# Fitting a nanobody to a gamma-butyrobetaine hydroxylase-like domain

How can a binder cover a surface that mixes greasy side chains with polar backbone and positive charges? Burying leucine or methionine pays, but burying a polar group without a partner is costly. That is the problem at this site on a gamma-butyrobetaine hydroxylase-like N-terminal domain-containing protein from Planctomycetota. Every structure and change in binding described here is computed, not measured.

Target sequence: MSPQPAGLSLPSPDRLQIDWSDGMRRQYPIKQLREACPCATCREKHSQPAKPADLRSLKILTNEELQPLRIVKMQPLGNYAYNIAFSDGHDTGIFTLELLRELGEQVAS

Starting nanobody (VHH): QVQLVESGGGLVQAGGSLRLSCAASGFTSKVWRMEWYRQAPGKEREGVAYIDSDGHGTRYADSVKGRFTISRDNAKNTVYLQMNSLKPEDTAVYYCNVDVIDISRGLWDYWGQGTQVTVSA

Predicted structure:
């Protein structure tokens, strides 16, 4: 019965948006998602066959930001979670829909 | 089914120009980002240029900035890379990459097979 994702979009290079079936719209800074990863202590896995270094890392170029953070893959797990892989190689993040309704910020339609 | 068809590669003398195309077809969702990567022999694949879904957000690797231009034609779902003032170090296989997002499958990408660009001195 919990609200389900009804829309998925990337409104900017650093933000994910989920539109929920109950009408709520939330945006998530990708950095916030990475920092809230529920398996932060489980970091042994390197990225799957993910994109090589992409242009976002080049665009940032800032100081020592080795690789600007972005989502490289986001797979649904049943109807309860997404497995989210990040550009820093972290690919074990399982974000439940319940968690995703708590993170980020609500935005107007 | 989903297909990415690159074309326009070839052999060119230094200082010359080439235009690469990547036609994307078979997508049920709107393609939201198109990118070009390249891989020279013995090197890691690297990003070259990217363009977002509305065509306004573009980025370039420093090594190609000012010489290469990315553009897209959303009606044809095709991305282009205009490559001017080519140098021997631009020799590589150039790959198209397309990012797709939809609710049922999440976010993922597709790669083309690559097109060879060879720049002779």
């Amino acid at each position: 019965m919990s609200p389900q994702p009804a829309g998925l979009s990337l409104p900017s290079p650093d933000r994910l948006q989920i539109d929920w079936s109950d009408g709520m719209r939330r945006q998530y800074p990708i950095k916030q998602l990475r920092e809230a990863c529920p398996c932060a202590t489980c970091r042994e896995k390197h990225s799957q066959p993910a994109k090589p270094a992409d242009l976002r890392s080049l665009k940032i170029l800032t100081n020592e930001e080795l690789q600007p953070l972005r989502i490289v893959k986001m797979q649904p797990l049943g109807n309860y979670a997404y497995n989210i892989a990040f550009s820093d190689g972290h690919d074990t993040g399982i974000f439940t829909l319940e968690l995703l309704r708590e993170l980020g910020e609500q935005v107007a339609s | 089914q989903v297909q990415l068809v690159e074309s326009g590669g070839g052999l060119v003398q230094a200082g010359g120009s080439l235009r690469l195309s990547c036609a994307a077809s078979g997508f049920t969702s709107k393609v939201w980002r198109m990118e070009w990567y390249r891989q020279a022999p013995g090197k890691e694949r690297e990003g070259v240029a990217y363009i977002d879904s509305d065509g306004h957000g573009t980025r370039y690797a420093d090594s190609v900035k000012g010489r290469f231009t990315i553009s897209r034609d959303n009606a044809k779902n095709t991305v282009y890379l205009q490559m001017n003032s080519l140098k021997p170090e631009d020799t590589a296989v150039y790959y198209c990459n397309v990012d797709v997002i939809d609710i049922s499958r999440g976010l993922w990408d597709y790669w083309g097979q690559g097109t060879q660009v060879t720049v002779s001195a």

Numbering runs sequentially along each chain, not by an antibody scheme. At the start, binder W32 in CDR1 rests on target L10, while CDR3 residues I101, I103 and L107 cover target P5 through L10, I71, V72 and M74. Each design edits the incumbent, the best binder so far.

## 1. G106S

Would G106S in CDR3 strengthen the binder's grip on the target?

Prediction: No, it weakens the grip. Binder G106 only grazes target L8, M74 and P76, and the serine design has no reliable pose. The loop may need glycine's flexibility or small size.

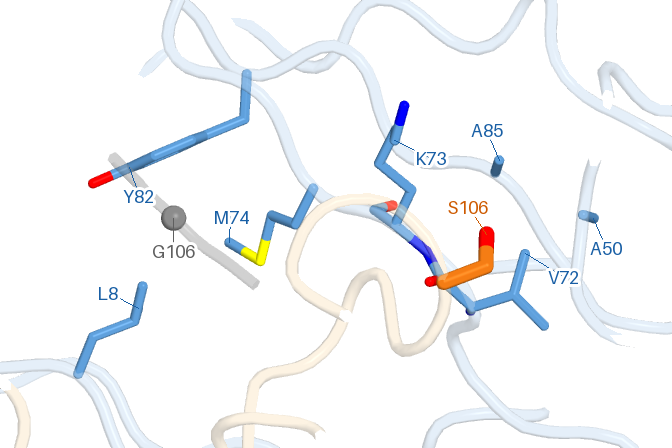
G106S overlaid on the earlier pose near target L8, K73 and M74, with the old side chain gray, the new one orange and target residues blue. Here and below, any dashes link polar atoms that lie close in one sampled model; the text goes by what most predictions agree on, which may be fewer bonds.

## 2. D99G, I101L, L107I

If a design with D99G, I101L and L107I were built, would it outbind the incumbent?

Prediction: Probably not; it would fall short. Binder D99 has no stable contact, but I101 and L107 both lie against target L10. No dependable pose emerges, so the cost cannot be divided among these CDR3 edits.

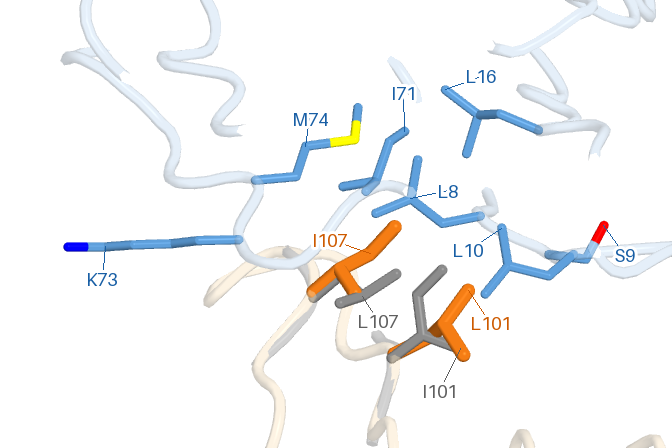
L107I and I101L beside target L8, L10 and M74.

## 3. I101H, G106L, L107I

Will the target be held less tightly after I101H, G106L and L107I?

Prediction: Yes, less tightly, and the pose is uncertain. Histidine puts a polar ring where binder I101 covers target L8 through L10, and leucine adds bulk at 106. Either could hurt, and the role of L107I is unresolved.

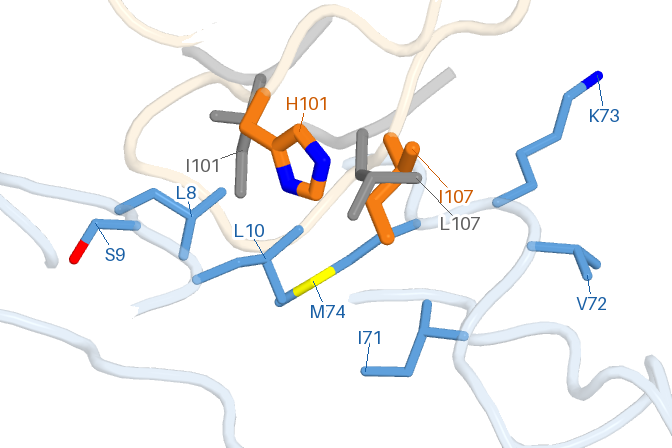
I101H and L107I overlaid on the earlier pose near target L8, L10 and M74.

## 4. I103R, S104H, G106P

Would I103R, S104H and G106P tighten the grip?

Prediction: No, they loosen it. Binder I103 covers the uncharged target stretch P5 through L8, while S104 and G106 make only glancing contact. Added charge or a stiffer CDR3 could be responsible, but there is no trustworthy pose to check.

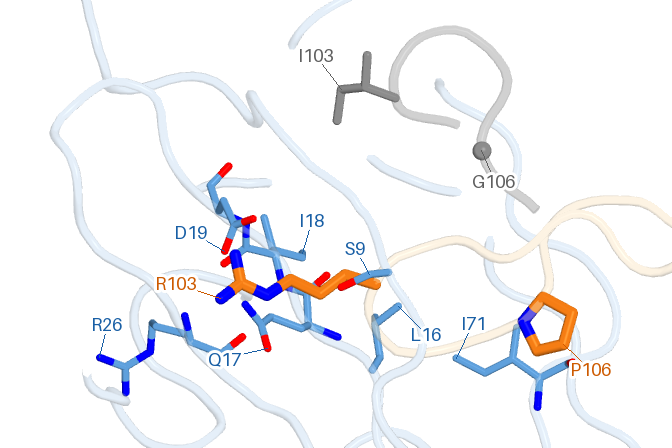
I103R and G106P overlaid on the earlier pose, with target S9, D19 and R26.

## 5. L107I

Would a design with L107I alone beat the incumbent at binding?

Prediction: Most likely, yes, and it becomes the incumbent. The pose shifts. Binder I107 keeps leucine's packing against target L10 and M74 and its backbone hydrogen bond with M74, but leaves I71 and V72. The contacts alone do not explain the gain; isoleucine's preference for an extended backbone may help it pair with the target strand.

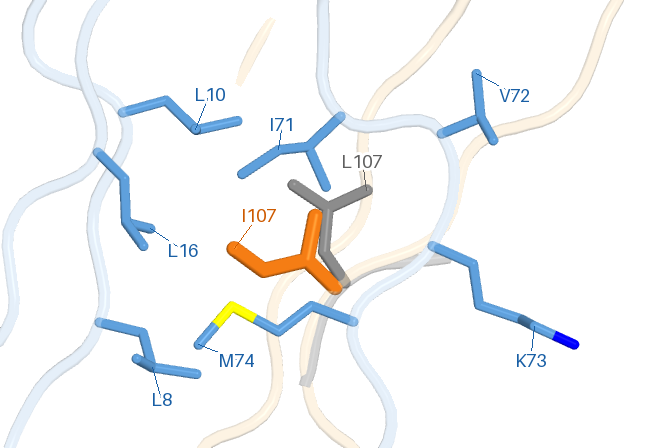
L107I among target L10, I71, V72 and M74.

## 6. G47E, I103V, I107G

Will binding be weaker after G47E, I103V and I107G?

Prediction: Yes, much weaker, with no settled pose. Glycine removes the binder side chain lying on target L10 and M74, valine shortens the one over P5 through G7, and framework position 47 gains a charge near target L66. Lost hydrophobic cover is a plausible cause.

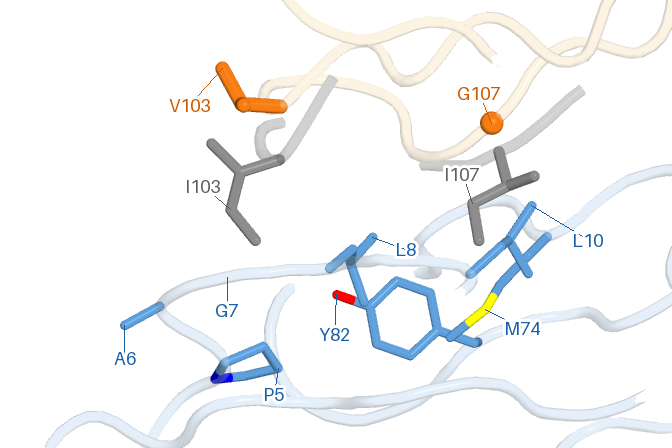
I107G and I103V overlaid on the earlier pose near target P5, L10 and M74.

## 7. V100T, R105V, D109W

Would V100T, R105V and D109W in CDR3 strengthen the grip?

Prediction: Yes, they strengthen it, and all three are kept. Binder position 109 trades a salt bridge with target R70 for tryptophan packing on R70 and V72, plus a backbone hydrogen bond with V72. Binder W108 also settles onto target K73 and Q75. Position 100 still makes no lasting contact, and 105 still skims target M74 through P76. The contacts point to W109, whose broad ring suits an arginine neighbor, but no design isolates it.

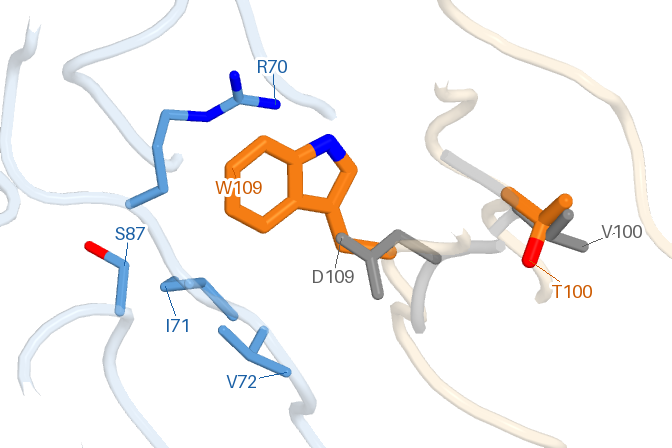
D109W and V100T with target R70, I71, V72 and S87.

## 8. Y50F

If Y50F were made in CDR2, would the design outbind the incumbent?

Prediction: Probably not; they would be about even, so Y50 stays. Both rings rest on target P13, suggesting that the tyrosine hydroxyl adds little.

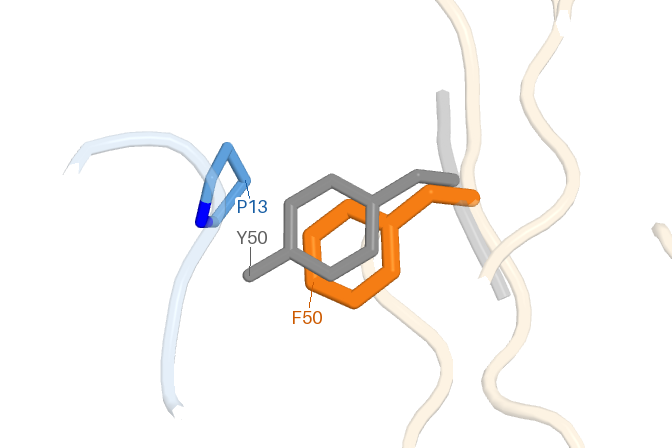
Y50F next to target P13.

## 9. D102S, V105T, I107L

Will the target be bound less tightly after D102S, V105T and I107L?

Prediction: Yes, far less tightly, and no pose is convincing. Binder D102 and V105 only brush the target, whereas I107L undoes an edit favored on its own. That reversal may contribute, though the other two could alter CDR3's shape.

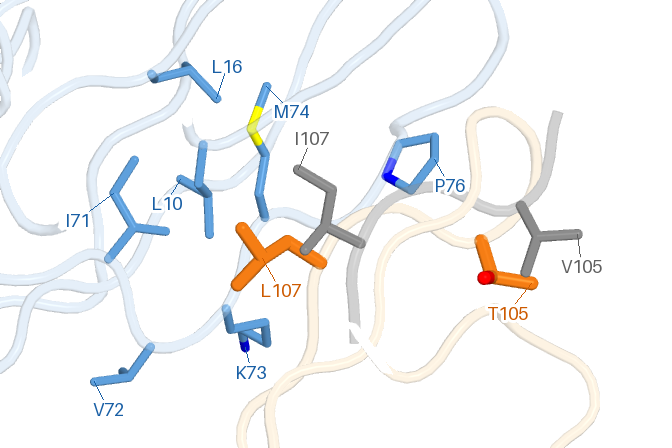
I107L and V105T near target L10, M74 and P76.

## 10. Y50F, D102L, I107E

Would Y50F, D102L and I107E improve the binder's hold?

Prediction: No, they weaken it greatly, and the binder cannot be placed reliably. Y50F alone is neutral, which directs suspicion to the others. Glutamate brings charge to the spot against greasy target L10 and M74, while D102L removes a charge at the fringe near target L8.

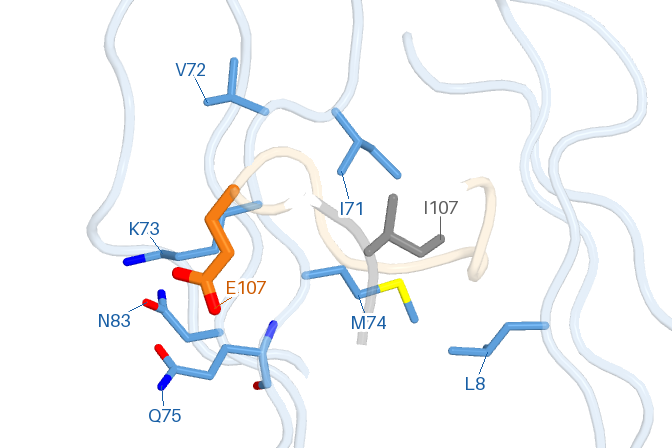
I107E overlaid on the earlier pose near target L8, K73 and M74.

## 11. I103V

Would a design with only I103V bind better than the incumbent?

Prediction: Probably not; it would fall behind. Binder V103 still covers target P5, A6 and G7 but no longer reaches L8. Isoleucine's one extra carbon appears to supply useful hydrophobic contact.

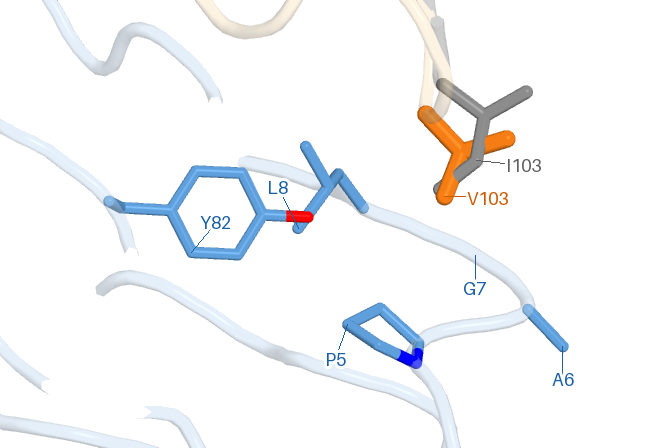
I103V beside target P5, A6, G7 and L8.

## 12. Y50L, I103R, S104R

Will the grip be looser after Y50L, I103R and S104R?

Prediction: Yes, much looser, with the pose in doubt. The binder loses its ring against target P13 and gains two positive charges where it meets uncharged target P5 through L8 and P76. Both changes look ill suited, but their effects cannot be separated.

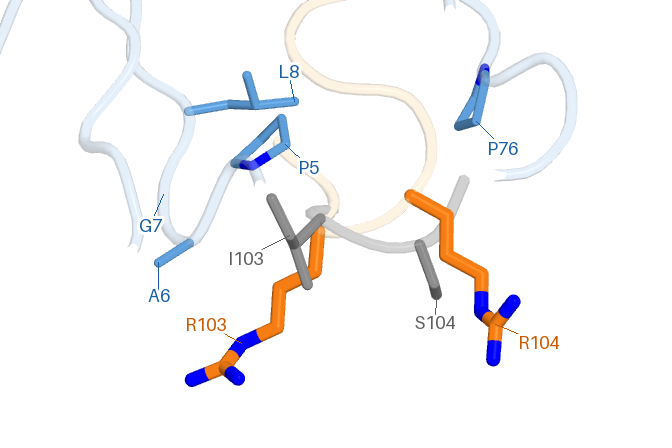
I103R and S104R overlaid on the earlier pose near target P5, L8 and P76.

## 13. D99E, I107L, W108S

Would D99E, I107L and W108S strengthen binding?

Prediction: No, they weaken it sharply, leaving no credible pose. In the incumbent, binder D99 now touches target L10 and forms a salt bridge with R70; glutamate keeps the charge but changes its reach. Serine removes the ring covering target K73 and Q75, and 107 reverts to leucine. Any of these could contribute.

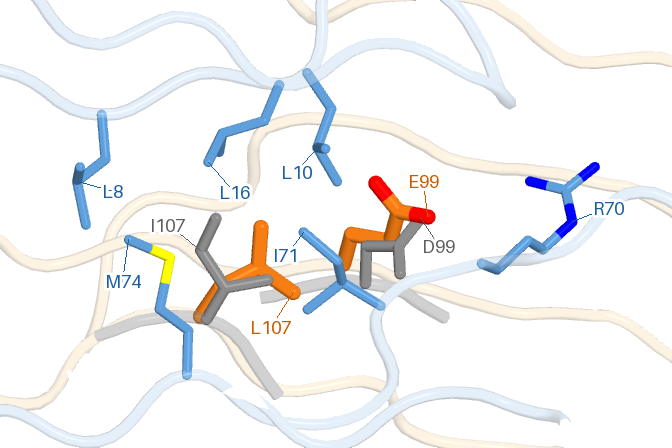
I107L and D99E with target L10, R70 and M74.

## 14. E46D, G47D, I107H

If E46D, G47D and I107H were combined, would the design beat the incumbent?

Prediction: Probably not; it would fall far short, and its placement is unclear. Framework E46 grazes target L66, and G47 makes a backbone hydrogen bond with it that an added side chain might disturb. Histidine may also be too polar for target L10 and M74.

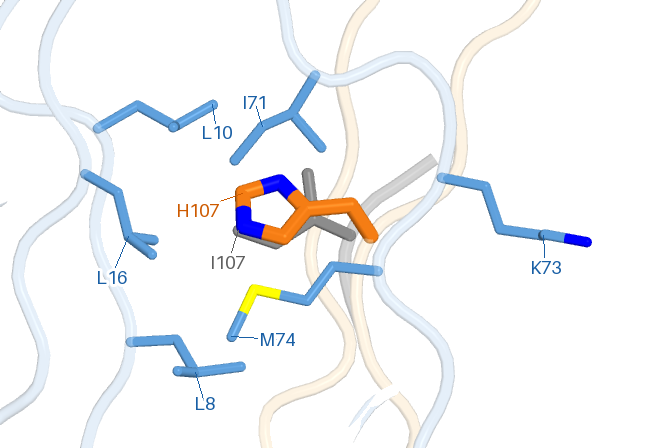
I107H overlaid on the earlier pose near target L8, L10 and M74.

## 15. G47F, I107F, W108I

Will the target be held less firmly after G47F, I107F and W108I?

Prediction: Yes, far less firmly. All three new side chains are hydrophobic, yet no reliable pose results. Shape may be the issue: rings could crowd target L66, L10 and M74, while isoleucine offers target K73 and Q75 less surface than tryptophan.

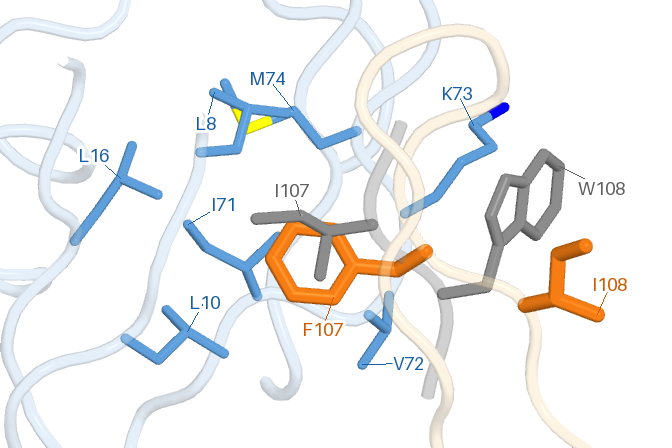
I107F and W108I near target L10, K73 and M74.

## 16. I101V, D102T, I107M

Would I101V, D102T and I107M tighten the binder's hold?

Prediction: No, they loosen it greatly, and the pose is unresolved. Both binder isoleucines on target L10 change, one shrinking and the other becoming flexible and unbranched. The fit there may be exacting, though losing D102 near target L8 could also matter.

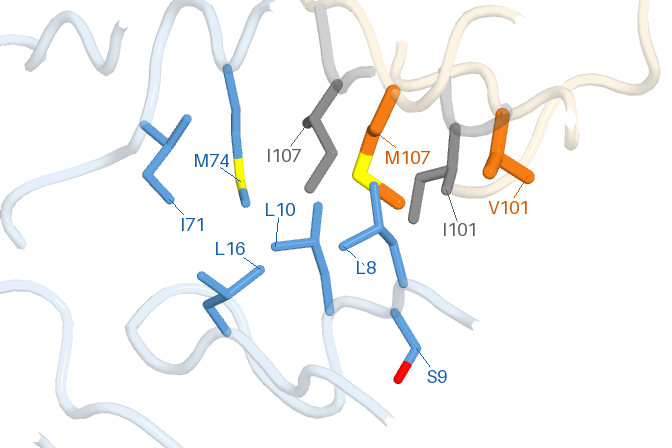
I107M and I101V overlaid on the earlier pose near target L8, L10 and M74.

## 17. S29G, D99H, S104V

Would a design with S29G, D99H and S104V outbind the incumbent?

Prediction: Most likely, yes, and all three carry forward. Binder H99 keeps the contact with target L10 and exchanges the R70 salt bridge for a hydrogen bond to the backbone of target I71. A ring that both packs and hydrogen bonds may suit this boundary. Position 29 in CDR1 stays off the interface and 104 still skims target P76, but neither can be ruled out as a contributor.

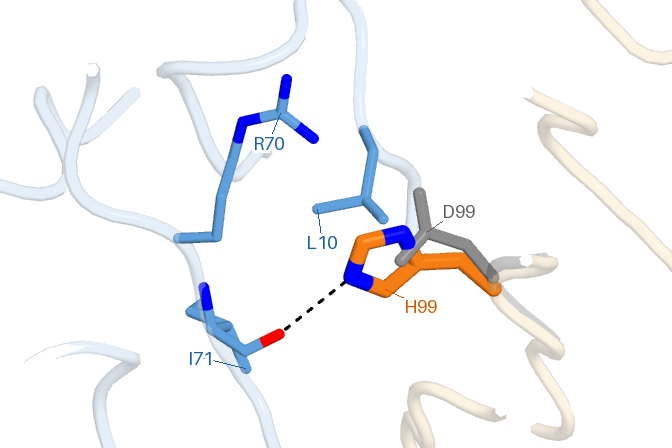
D99H among target L10, R70 and I71.

## 18. K30H, I107L, W109E

Will binding be weaker after K30H, I107L and W109E?

Prediction: Yes, weaker. Binder position 30 has no stable contact either way. Leucine at 107 keeps target L10 and the M74 backbone bond, but trades packing on L8 and M74 for I71. Binder E109 retains its V72 contacts and replaces packing on target R70 with a salt bridge. Meanwhile, binder E35 loses its own bridge to R70, and binder R33 leaves target S12. The new charge pair may merely displace an existing one.

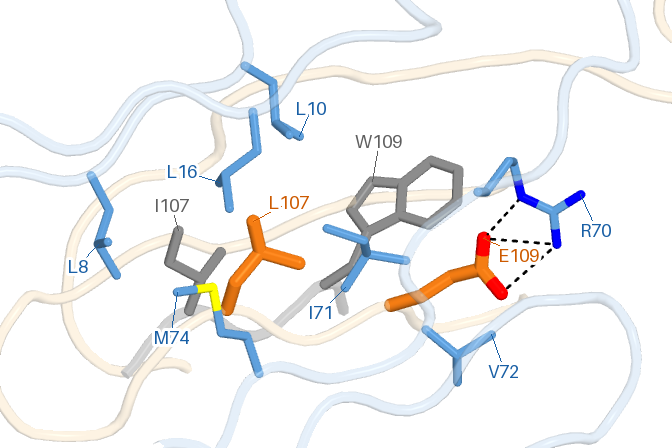
I107L and W109E with target L10, R70, V72 and M74.

## What does this target want from a binder?

Design 17 is the best overall, carrying S29G, D99H, V100T, S104V, R105V, L107I and D109W. It is predicted to bind far better than the start, with moderate confidence in its modelled interface.

Final sequence: QVQLVESGGGLVQAGGSLRLSCAASGFTGKVWRMEWYRQAPGKEREGVAYIDSDGHGTRYADSVKGRFTISRDNAKNTVYLQMNSLKPEDTAVYYCNVHTIDIVVGIWWYWGQGTQVTVSA

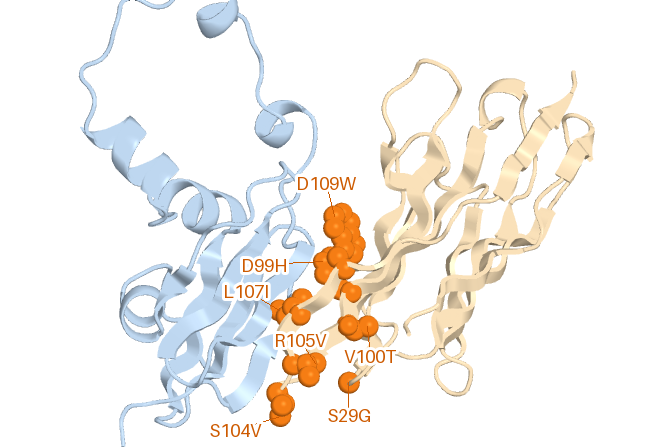
The whole final complex, with the target pale blue, the binder pale orange and side chains that differ from the start as orange spheres.

The predictions favor isoleucines at binder positions 101, 103 and 107, covering target P5 through L10 and M74. Single edits support isoleucine over valine at 103, isoleucine over leucine at 107, and glycine over serine at 106. Backbone hydrogen bonds from binder 107 and 109 hold the target strand at M74 and V72.

Around this core, the models favor rings: binder W32 and H99 on target L10, tyrosine or phenylalanine at 50 on P13, W108 on K73 and Q75, and W109 on R70 and V72. Binder E35 and Y37 give target R70 its polar partners, while binder R33 and R45 add hydrogen bonds at target L10 and Q67.

The predictions discourage shrinking the core side chains, making them polar or charged, adding a side chain at binder 47, and giving up packing for another salt bridge to target R70. Most of these warnings rest on combined edits, so they are less certain than the single-edit comparisons.